Our target is a carboxypeptidase regulatory-like domain-containing protein from a Planctomycetota bacterium: MGLTRRLLWRSTPVLLLLTAVGCGAGTSEDLASVAGRVTCGMKPLAGAVVEFQPLERGGSPSSGTTDENGDYELMYSFDAPGAMVGDHVVRIRTARTDFDDQGNEIQLEERVPAEFNARSTLRRTVEPGDNRFDFDLPLPVD

Our starting binder is a 79-residue minibinder: DENEEIARHYYRRYLEFRLFYLIMRSRHKILRYLLKKNAGDKGIAEALEKELEKTRKKMRDYYNMMFYFIMVYFKALAQ

A model of the two together, with the target as the first chain:
């Protein structure tokens, strides 16, 4: 009874110190929810990484990986969903490091034209609130 | 110096994602061990396979983000 209350009171100053140390970490960024779907030739594009890179210098990107239905949700950090409010360059790629059932690294091949990743000019503006951005890519480059 | 502040910010982001990647990698090893121990129970094995896939997804996401941040860190230093 008294131990738990004392531990909670002692922990409060530590939490305040941690938040003070974190003020320069950019945790005060305005984040907004971003989700959507990626398709290619009317079919879901599964396993694609969607990256939103802020145009603001020094801004941190958000990313998400599409599922079997081509759906994605952006994550800014471990448990912080969304992306910074503002203008972004969007990159979509399938080339990335993946992991097999044993946890070994495997390199996945790029299946998305460079115009949507390395040479991307896709731009979207993230606004406060919930954002939905769907991307329908032209037929795959075979 | 503004460039140094940006580089330090990217390096902190790299360290954060590296830490969480390493945690997920360890979780993956533990889950694989549990799957081997419970392979005879179909219900438990299926649940563990789902958790393994969720863990691999997080490993993929965090690994690729940490790689991104270490690359932009070096880019900021080279200017």
């Amino acid at each position: 009874m008294g131990l738990t209350r004392r531990l909670l009171w002692r922990s409060t100053p530590v939490l305040l110190l941690l938040t003070a140390v974190g003020c320069g970490a950019g945790t005060s960024e305005d984040l907004a929810s971003v989700a959507g779907r990626v398709t290619c030739g009317m079919k879901p594009l599964a396993g694609a990484v969607v990256e939103f890179q802020p145009l603001e210098r020094g801004g941190s990107p958000s990313s998400g990986t599409t599922d079997e239905n081509g759906d994605y949700e952006l994550m800014y950090s471990f448990d912080a969903p969304g992306a910074m409010v503002g203008d972004h360059v969007v990159r979509i790629r399938t080339a990335r490091t993946d992991f097999d059932d044993q946890g070994n690294e495997i390199q996945l091949e790029e299946r998305v034209p460079a115009e949507f990743n390395a040479r991307s000019t896709l731009r979207r503006t993230v606004e406060p609130g919930d954002n939905r951005f769907d991307f329908d890519l032209p037929l795959p480059v075979d | 110096d503004e460039n140094e502040e940006i580089a330090r910010h990217y390096y902190r982001r790299y360290l954060e994602f590296r830490l969480f990647y390493l945690i997920m990698r360890s979780r993956h090893k533990i889950l694989r061990y549990l799957l081997k121990k419970n392979a005879g129970d179909k219900g438990i094995a299926e649940a563990l396979e789902k958790e393994l896939e969720k863990t691999r997804k997080k490993m993929r996401d965090y690994y690729n983000m940490m790689f991104y941040f270490i690359m932009v860190y070096f880019k900021a230093l080279a200017q």

The site combines strands and loops of the target. The binder's first helix runs along target residues R57 to S60 and past Y76 to F78. Its second helix meets target P61 and T65, and both reach the stretch from R96 to Q102, which includes the aromatic F99. All structures and outcomes here come from computation, not from experiment.

We begin with R13→Q, comparing it with the running best, for now the starting design. Carrying this swap, the binder is predicted to be about unchanged in binding. Binder R13 hydrogen-bonds to target S60 and the backbone of Y76, whereas the shorter glutamine rests against S77. Those bonds appear dispensable, but with no gain we keep R13.

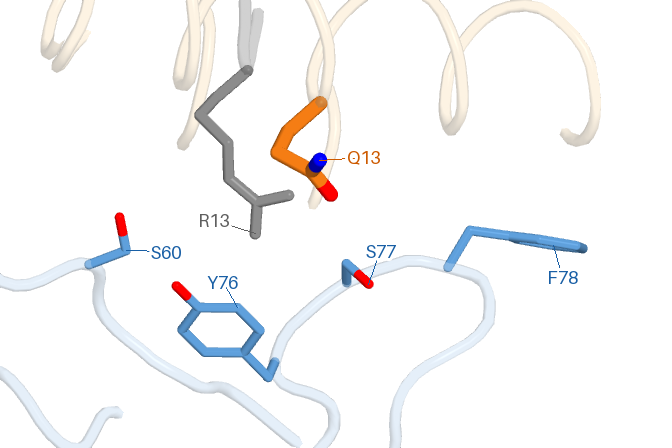
R13→Q beside target S60, Y76, S77 and F78, with the old side chain gray, the new one orange and the target's residues blue. In every panel, a dashed line is a polar contact in that particular model; the discussion ignores those that don't recur across predictions.

With Y21→N, the binder is expected to bind much as before. The tyrosine lies against target F99, which asparagine hardly reaches. Binder R25 now contacts F99 and forms a salt bridge with target E105, perhaps compensating. Y21 stays.

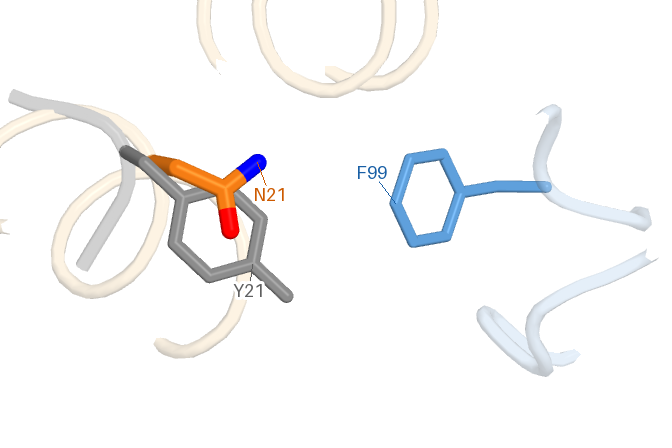
Y21→N beside target F99.

In the modelled complex, the E16→T candidate binds about as favorably as the running best. Neither side chain holds a lasting contact with the target, and although binder Y68 now meets target E51, we leave the swap behind.

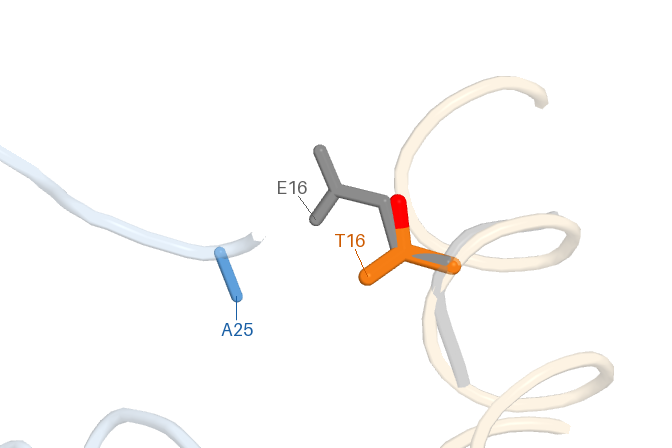
E16→T near target A25, with the old binder laid onto the new pose.

The H9→N form is predicted to grip the target about as tightly. Histidine hydrogen-bonds to target S60, while asparagine only grazes it. This bond, too, seems to matter little on its own, and the starting design stands.

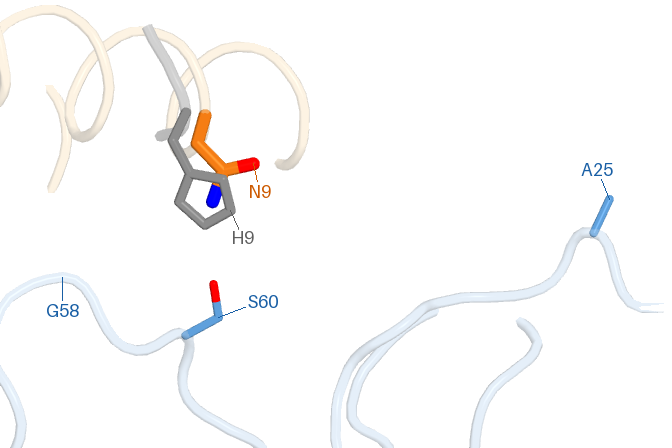
H9→N with target A25, G58 and S60.

Candidate N64→T is computed to enhance affinity. On the second helix, asparagine only brushes target R96 and T97, whereas threonine sits against V49, plausibly because its methyl group suits that nonpolar side chain. Binder Y10 also gains a hydrogen bond to the backbone of target G59, and binder Y68 meets E51, so the benefit may be partly indirect. This becomes the running best.

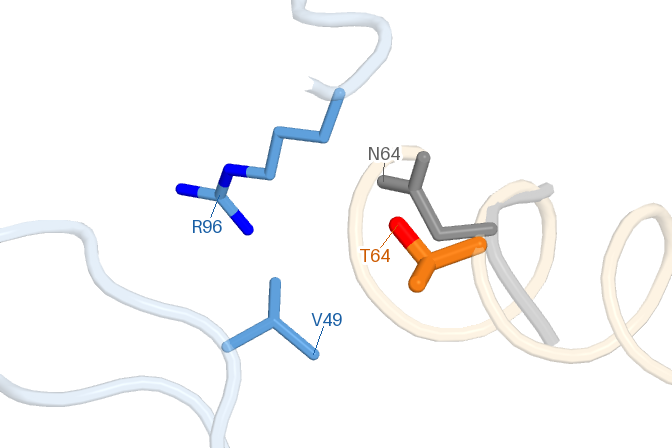
N64→T with target V49 and R96, the old binder laid onto the new pose.

When I30→L is applied, predicted binding stays about the same. Neither isomer engages the target steadily, so reshaping this first-helix side chain has little to act on. We keep I30.

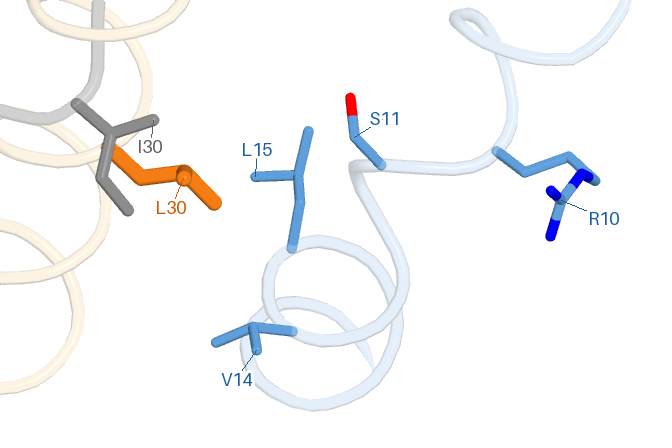
I30→L near target R10, S11, V14 and L15.

Carrying I30→V, the binder is likewise about unchanged in predicted binding. The smaller valine finds no stable partner either. A hydrogen bond from binder R13 to target S60 reappears without evident benefit, and the running best holds.

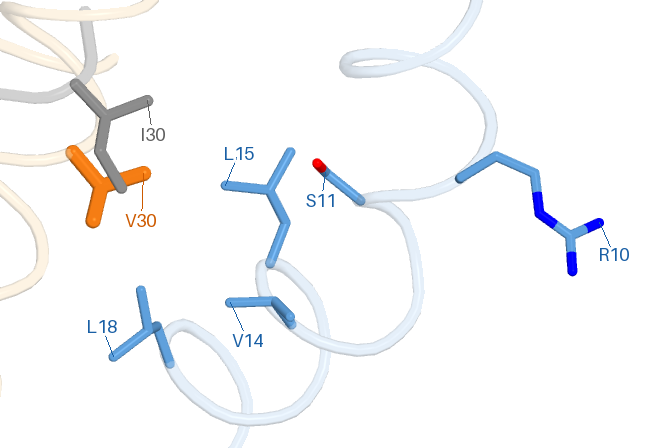
I30→V near target R10, S11, V14, L15 and L18.

With I6→R, Y21→N and H28→R together, the binder is predicted to bind far less avidly. Binder I6 lay against target R57 and G58, Y21 against F99, and H28 against Q102. The candidate cannot be placed reliably on the target, so we have no new contacts to read. Y21→N was tolerated earlier, which casts suspicion on the arginines, and one at position 6 might repel target R57. We cannot separate the causes, and all three swaps are dropped.

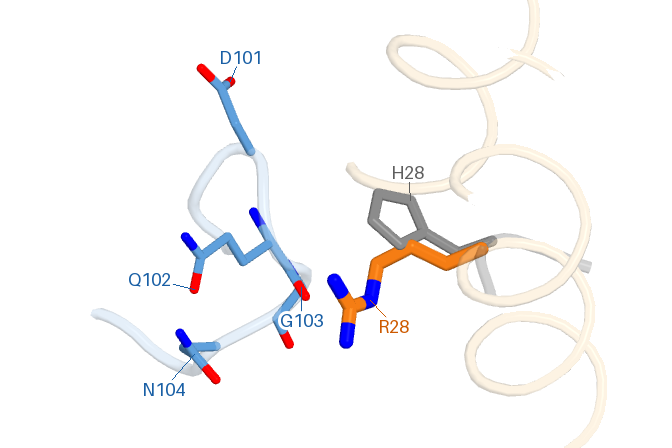
H28→R with target D101, Q102, G103 and N104, the variant laid onto the earlier design's pose.

In the modelled complex, the candidate with I6→V, Y10→W and Y21→F binds far less favorably than the running best. Valine loses isoleucine's hold on target R57 and G58. Tryptophan still covers G58, but lacks tyrosine's hydroxyl and loses the bond to the G59 backbone. Phenylalanine keeps the contact with target F99. The trouble may therefore lie along the glycine loop, though no swap is isolated, and none is kept.

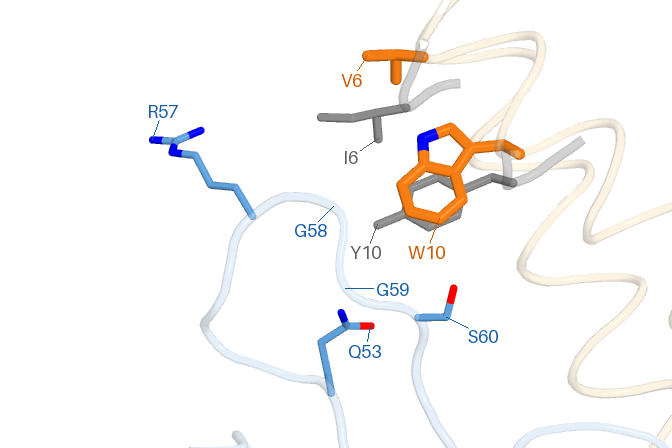
Y10→W and I6→V with target Q53, R57, G58, G59 and S60.

The V72→L form is predicted to grip the target more tightly. Valine has no steady partner, but leucine reaches target P61, whose ring offers a nonpolar surface. That extra reach is a likely explanation. Binder Y10 adds a bond to the backbone of target G58, and binder Y62 meets M75. Meanwhile, binder T64 leaves target V49, and binder Y68 loses its bond to Q53. We carry L72 forward alongside T64.

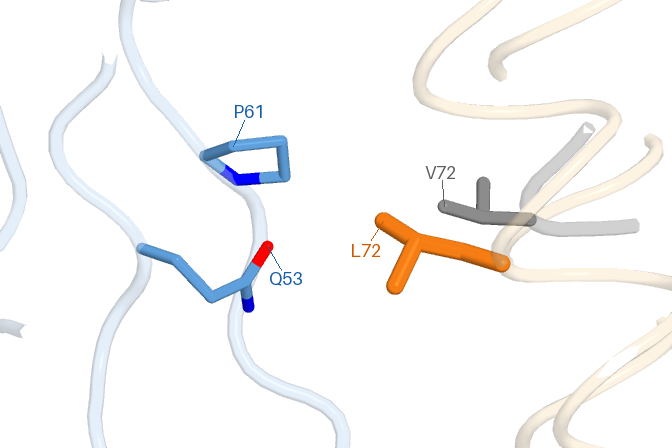
V72→L beside target Q53 and P61.

The candidate combining Y10→M, R27→M and R60→K is computed to lower affinity. Methionine at 10 still touches target G58, but cannot replace tyrosine's hydrogen bonds to the loop backbone. Position 27 has no steady contact either way, and lysine at 60 preserves the salt bridge to target D98. Losing the tyrosine is a plausible cause, although binder R32 also loses its bond to target Q102. The running best stays.

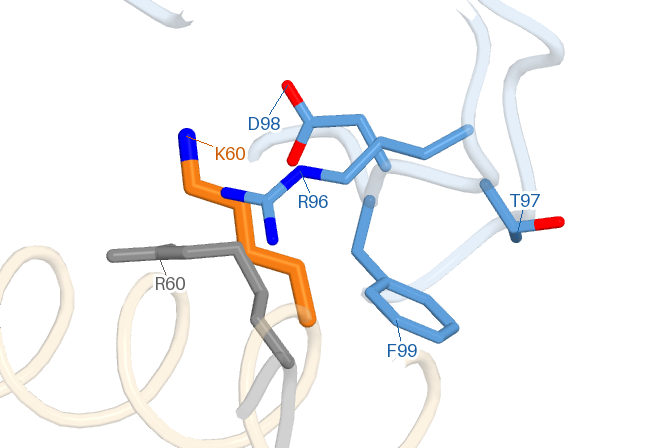
R60→K with target R96, T97, D98 and F99.

When F20→Q, F67→E and F69→H are applied, predicted binding strengthens. Glutamine at 20 lies against target F78, as phenylalanine did. Position 67 goes from no lasting contact to just skimming target T97. Histidine at 69 keeps a ring against target P61 and adds a hydrogen bond to S60, which phenylalanine's side chain cannot make. That chemistry suits a serine next to a proline, but the credit belongs to the set. All three enter the running best.

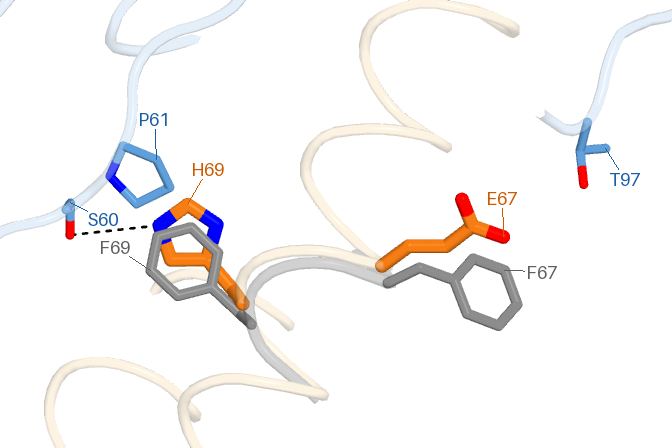
F69→H and F67→E with target S60, P61 and T97.

Carrying R32→L, the binder is about unchanged in predicted binding. Leucine keeps arginine's contact with target Q102 but cannot hydrogen-bond to it. Binder H69 also loses its bond to target S60, while binder Q79 gains one to R57. These changes may offset each other or simply be minor, and we keep R32.

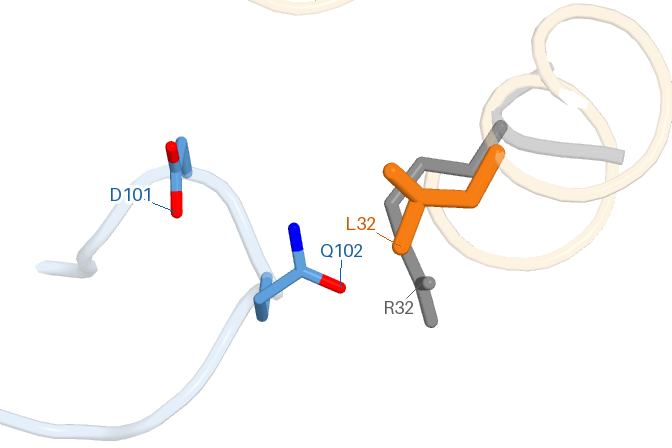
R32→L beside target D101 and Q102.

With R27→K, the binder is expected to bind much as before. One positive side chain replaces another where neither holds on to the target. R27 stays.

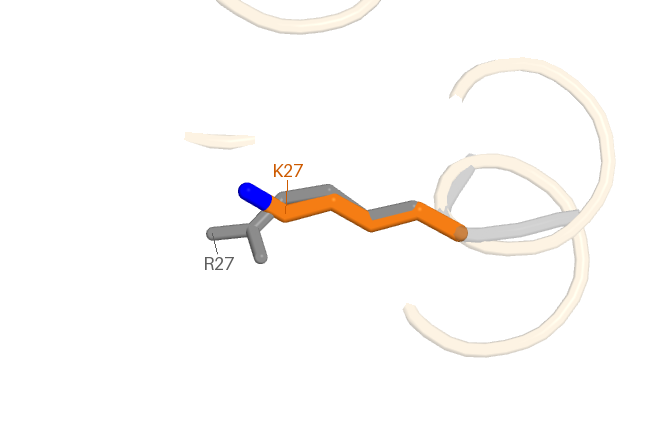
R27→K, with no target residue close enough to be drawn.

In the modelled complex, the candidate with Y21→F, K36→E and Y62→F binds about as favorably as the running best. The rings keep their target partners, F99 for position 21 and M75 and F78 for position 62, so their hydroxyls seem unnecessary. The charge reversal at 36 involves no steady contact. This also makes Y21→F a less likely cause of the earlier large drop. We adopt none of these.

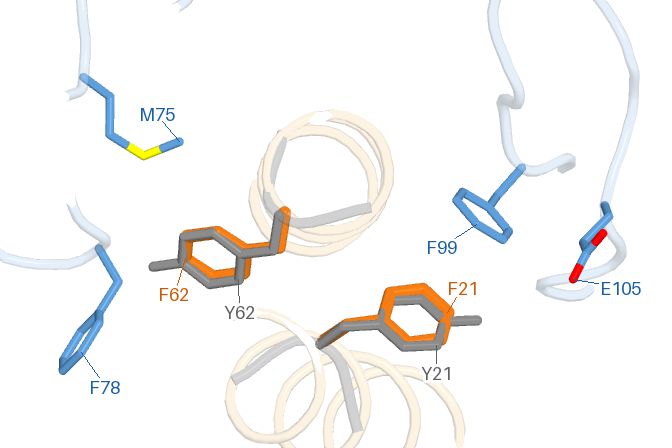
Y62→F and Y21→F with target M75, F78, F99 and E105.

The form with E2→Q, Y21→V and R60→K is predicted to grip about as tightly. Glutamine gives up the salt bridge to target R57, and valine loses F99, where binder R25 again steps in and also pairs with target E105. Lysine retains the bridge to target D98 and adds a backbone hydrogen bond with R96. Its tolerance here points further toward Y10→M in the earlier set containing R60→K. The running best is unchanged.

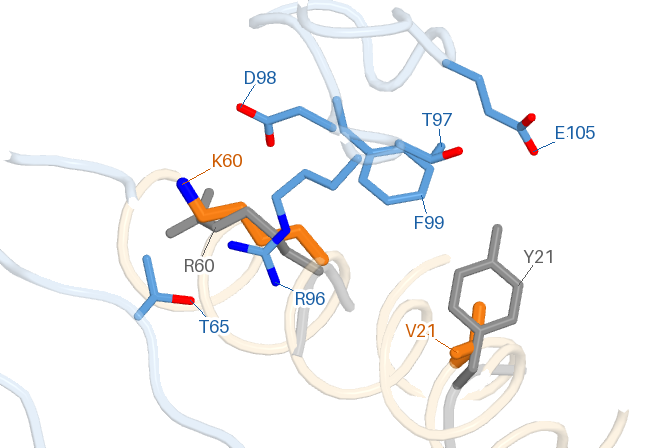
R60→K and Y21→V with target T65, R96, T97, D98, F99 and E105.

The candidate with Q20→R, H69→N and L72→R is computed to lower affinity. Arginine at 20 still meets target F78. Asparagine at 69, however, loses the bond to target S60 and scarcely reaches P61, while arginine at 72 leaves P61 and only brushes Q53. Binder Y10 also loosens its hold on the glycine loop. Uncovering the proline may explain the decline, though these swaps are not tested separately. We discard them.

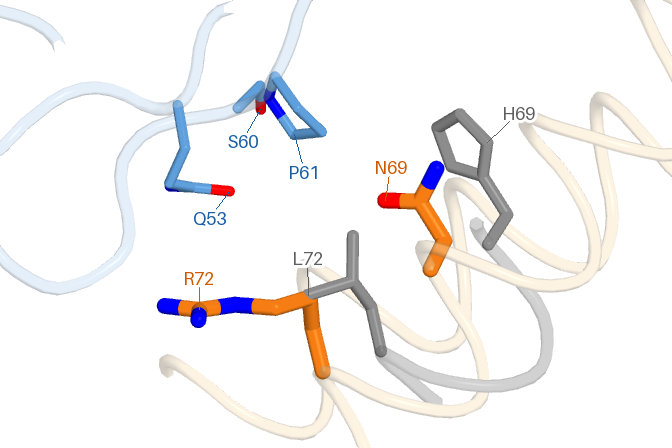
L72→R and H69→N with target Q53, S60 and P61.

The best design overall carries F20→Q, N64→T, F67→E, F69→H and V72→L. Its interface is modelled with confidence, and it is predicted to bind far better than the starting design: DENEEIARHYYRRYLEFRLQYLIMRSRHKILRYLLKKNAGDKGIAEALEKELEKTRKKMRDYYTMMEYHIMLYFKALAQ

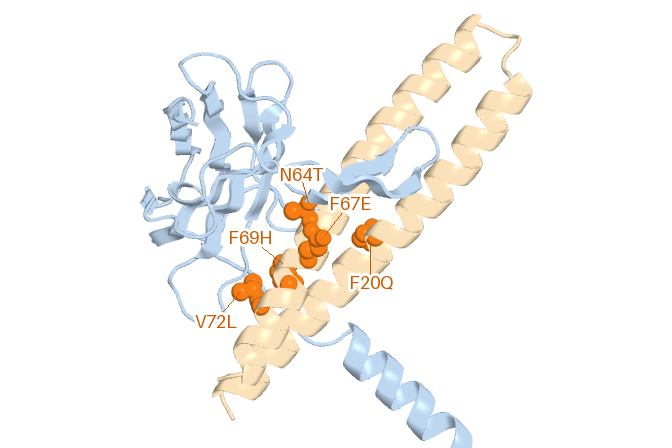
The whole final complex, with the target pale blue, the binder pale orange and the side chains that differ from the start as orange spheres.

So what does this target want? The predictions favor close cover of its R57 to P61 loop. On the binder's first helix, that means isoleucine at 6 against R57 and G58, and tyrosine at 10 bonding to the glycine backbones. On the second, it means leucine at 72 and a ring at 69 against P61, with histidine also able to bond to S60. Threonine is favored over asparagine at 64, although its contact with target V49 does not persist.

Elsewhere, the models accept either tyrosine or phenylalanine at binder 62 against target M75 and F78, and either arginine or lysine at 60 facing D98. Binder R56, M59 and Y63 surround target F99, but their importance is untested. Binder positions 2, 9, 13, 21 and 32 tolerate losing individual contacts, and the swaps at 16, 27, 30 and 36 show no benefit. What the predictions advise against is replacing I6 or Y10, or withdrawing side chains from target P61, bearing in mind that each of those warnings comes from swaps made in combination.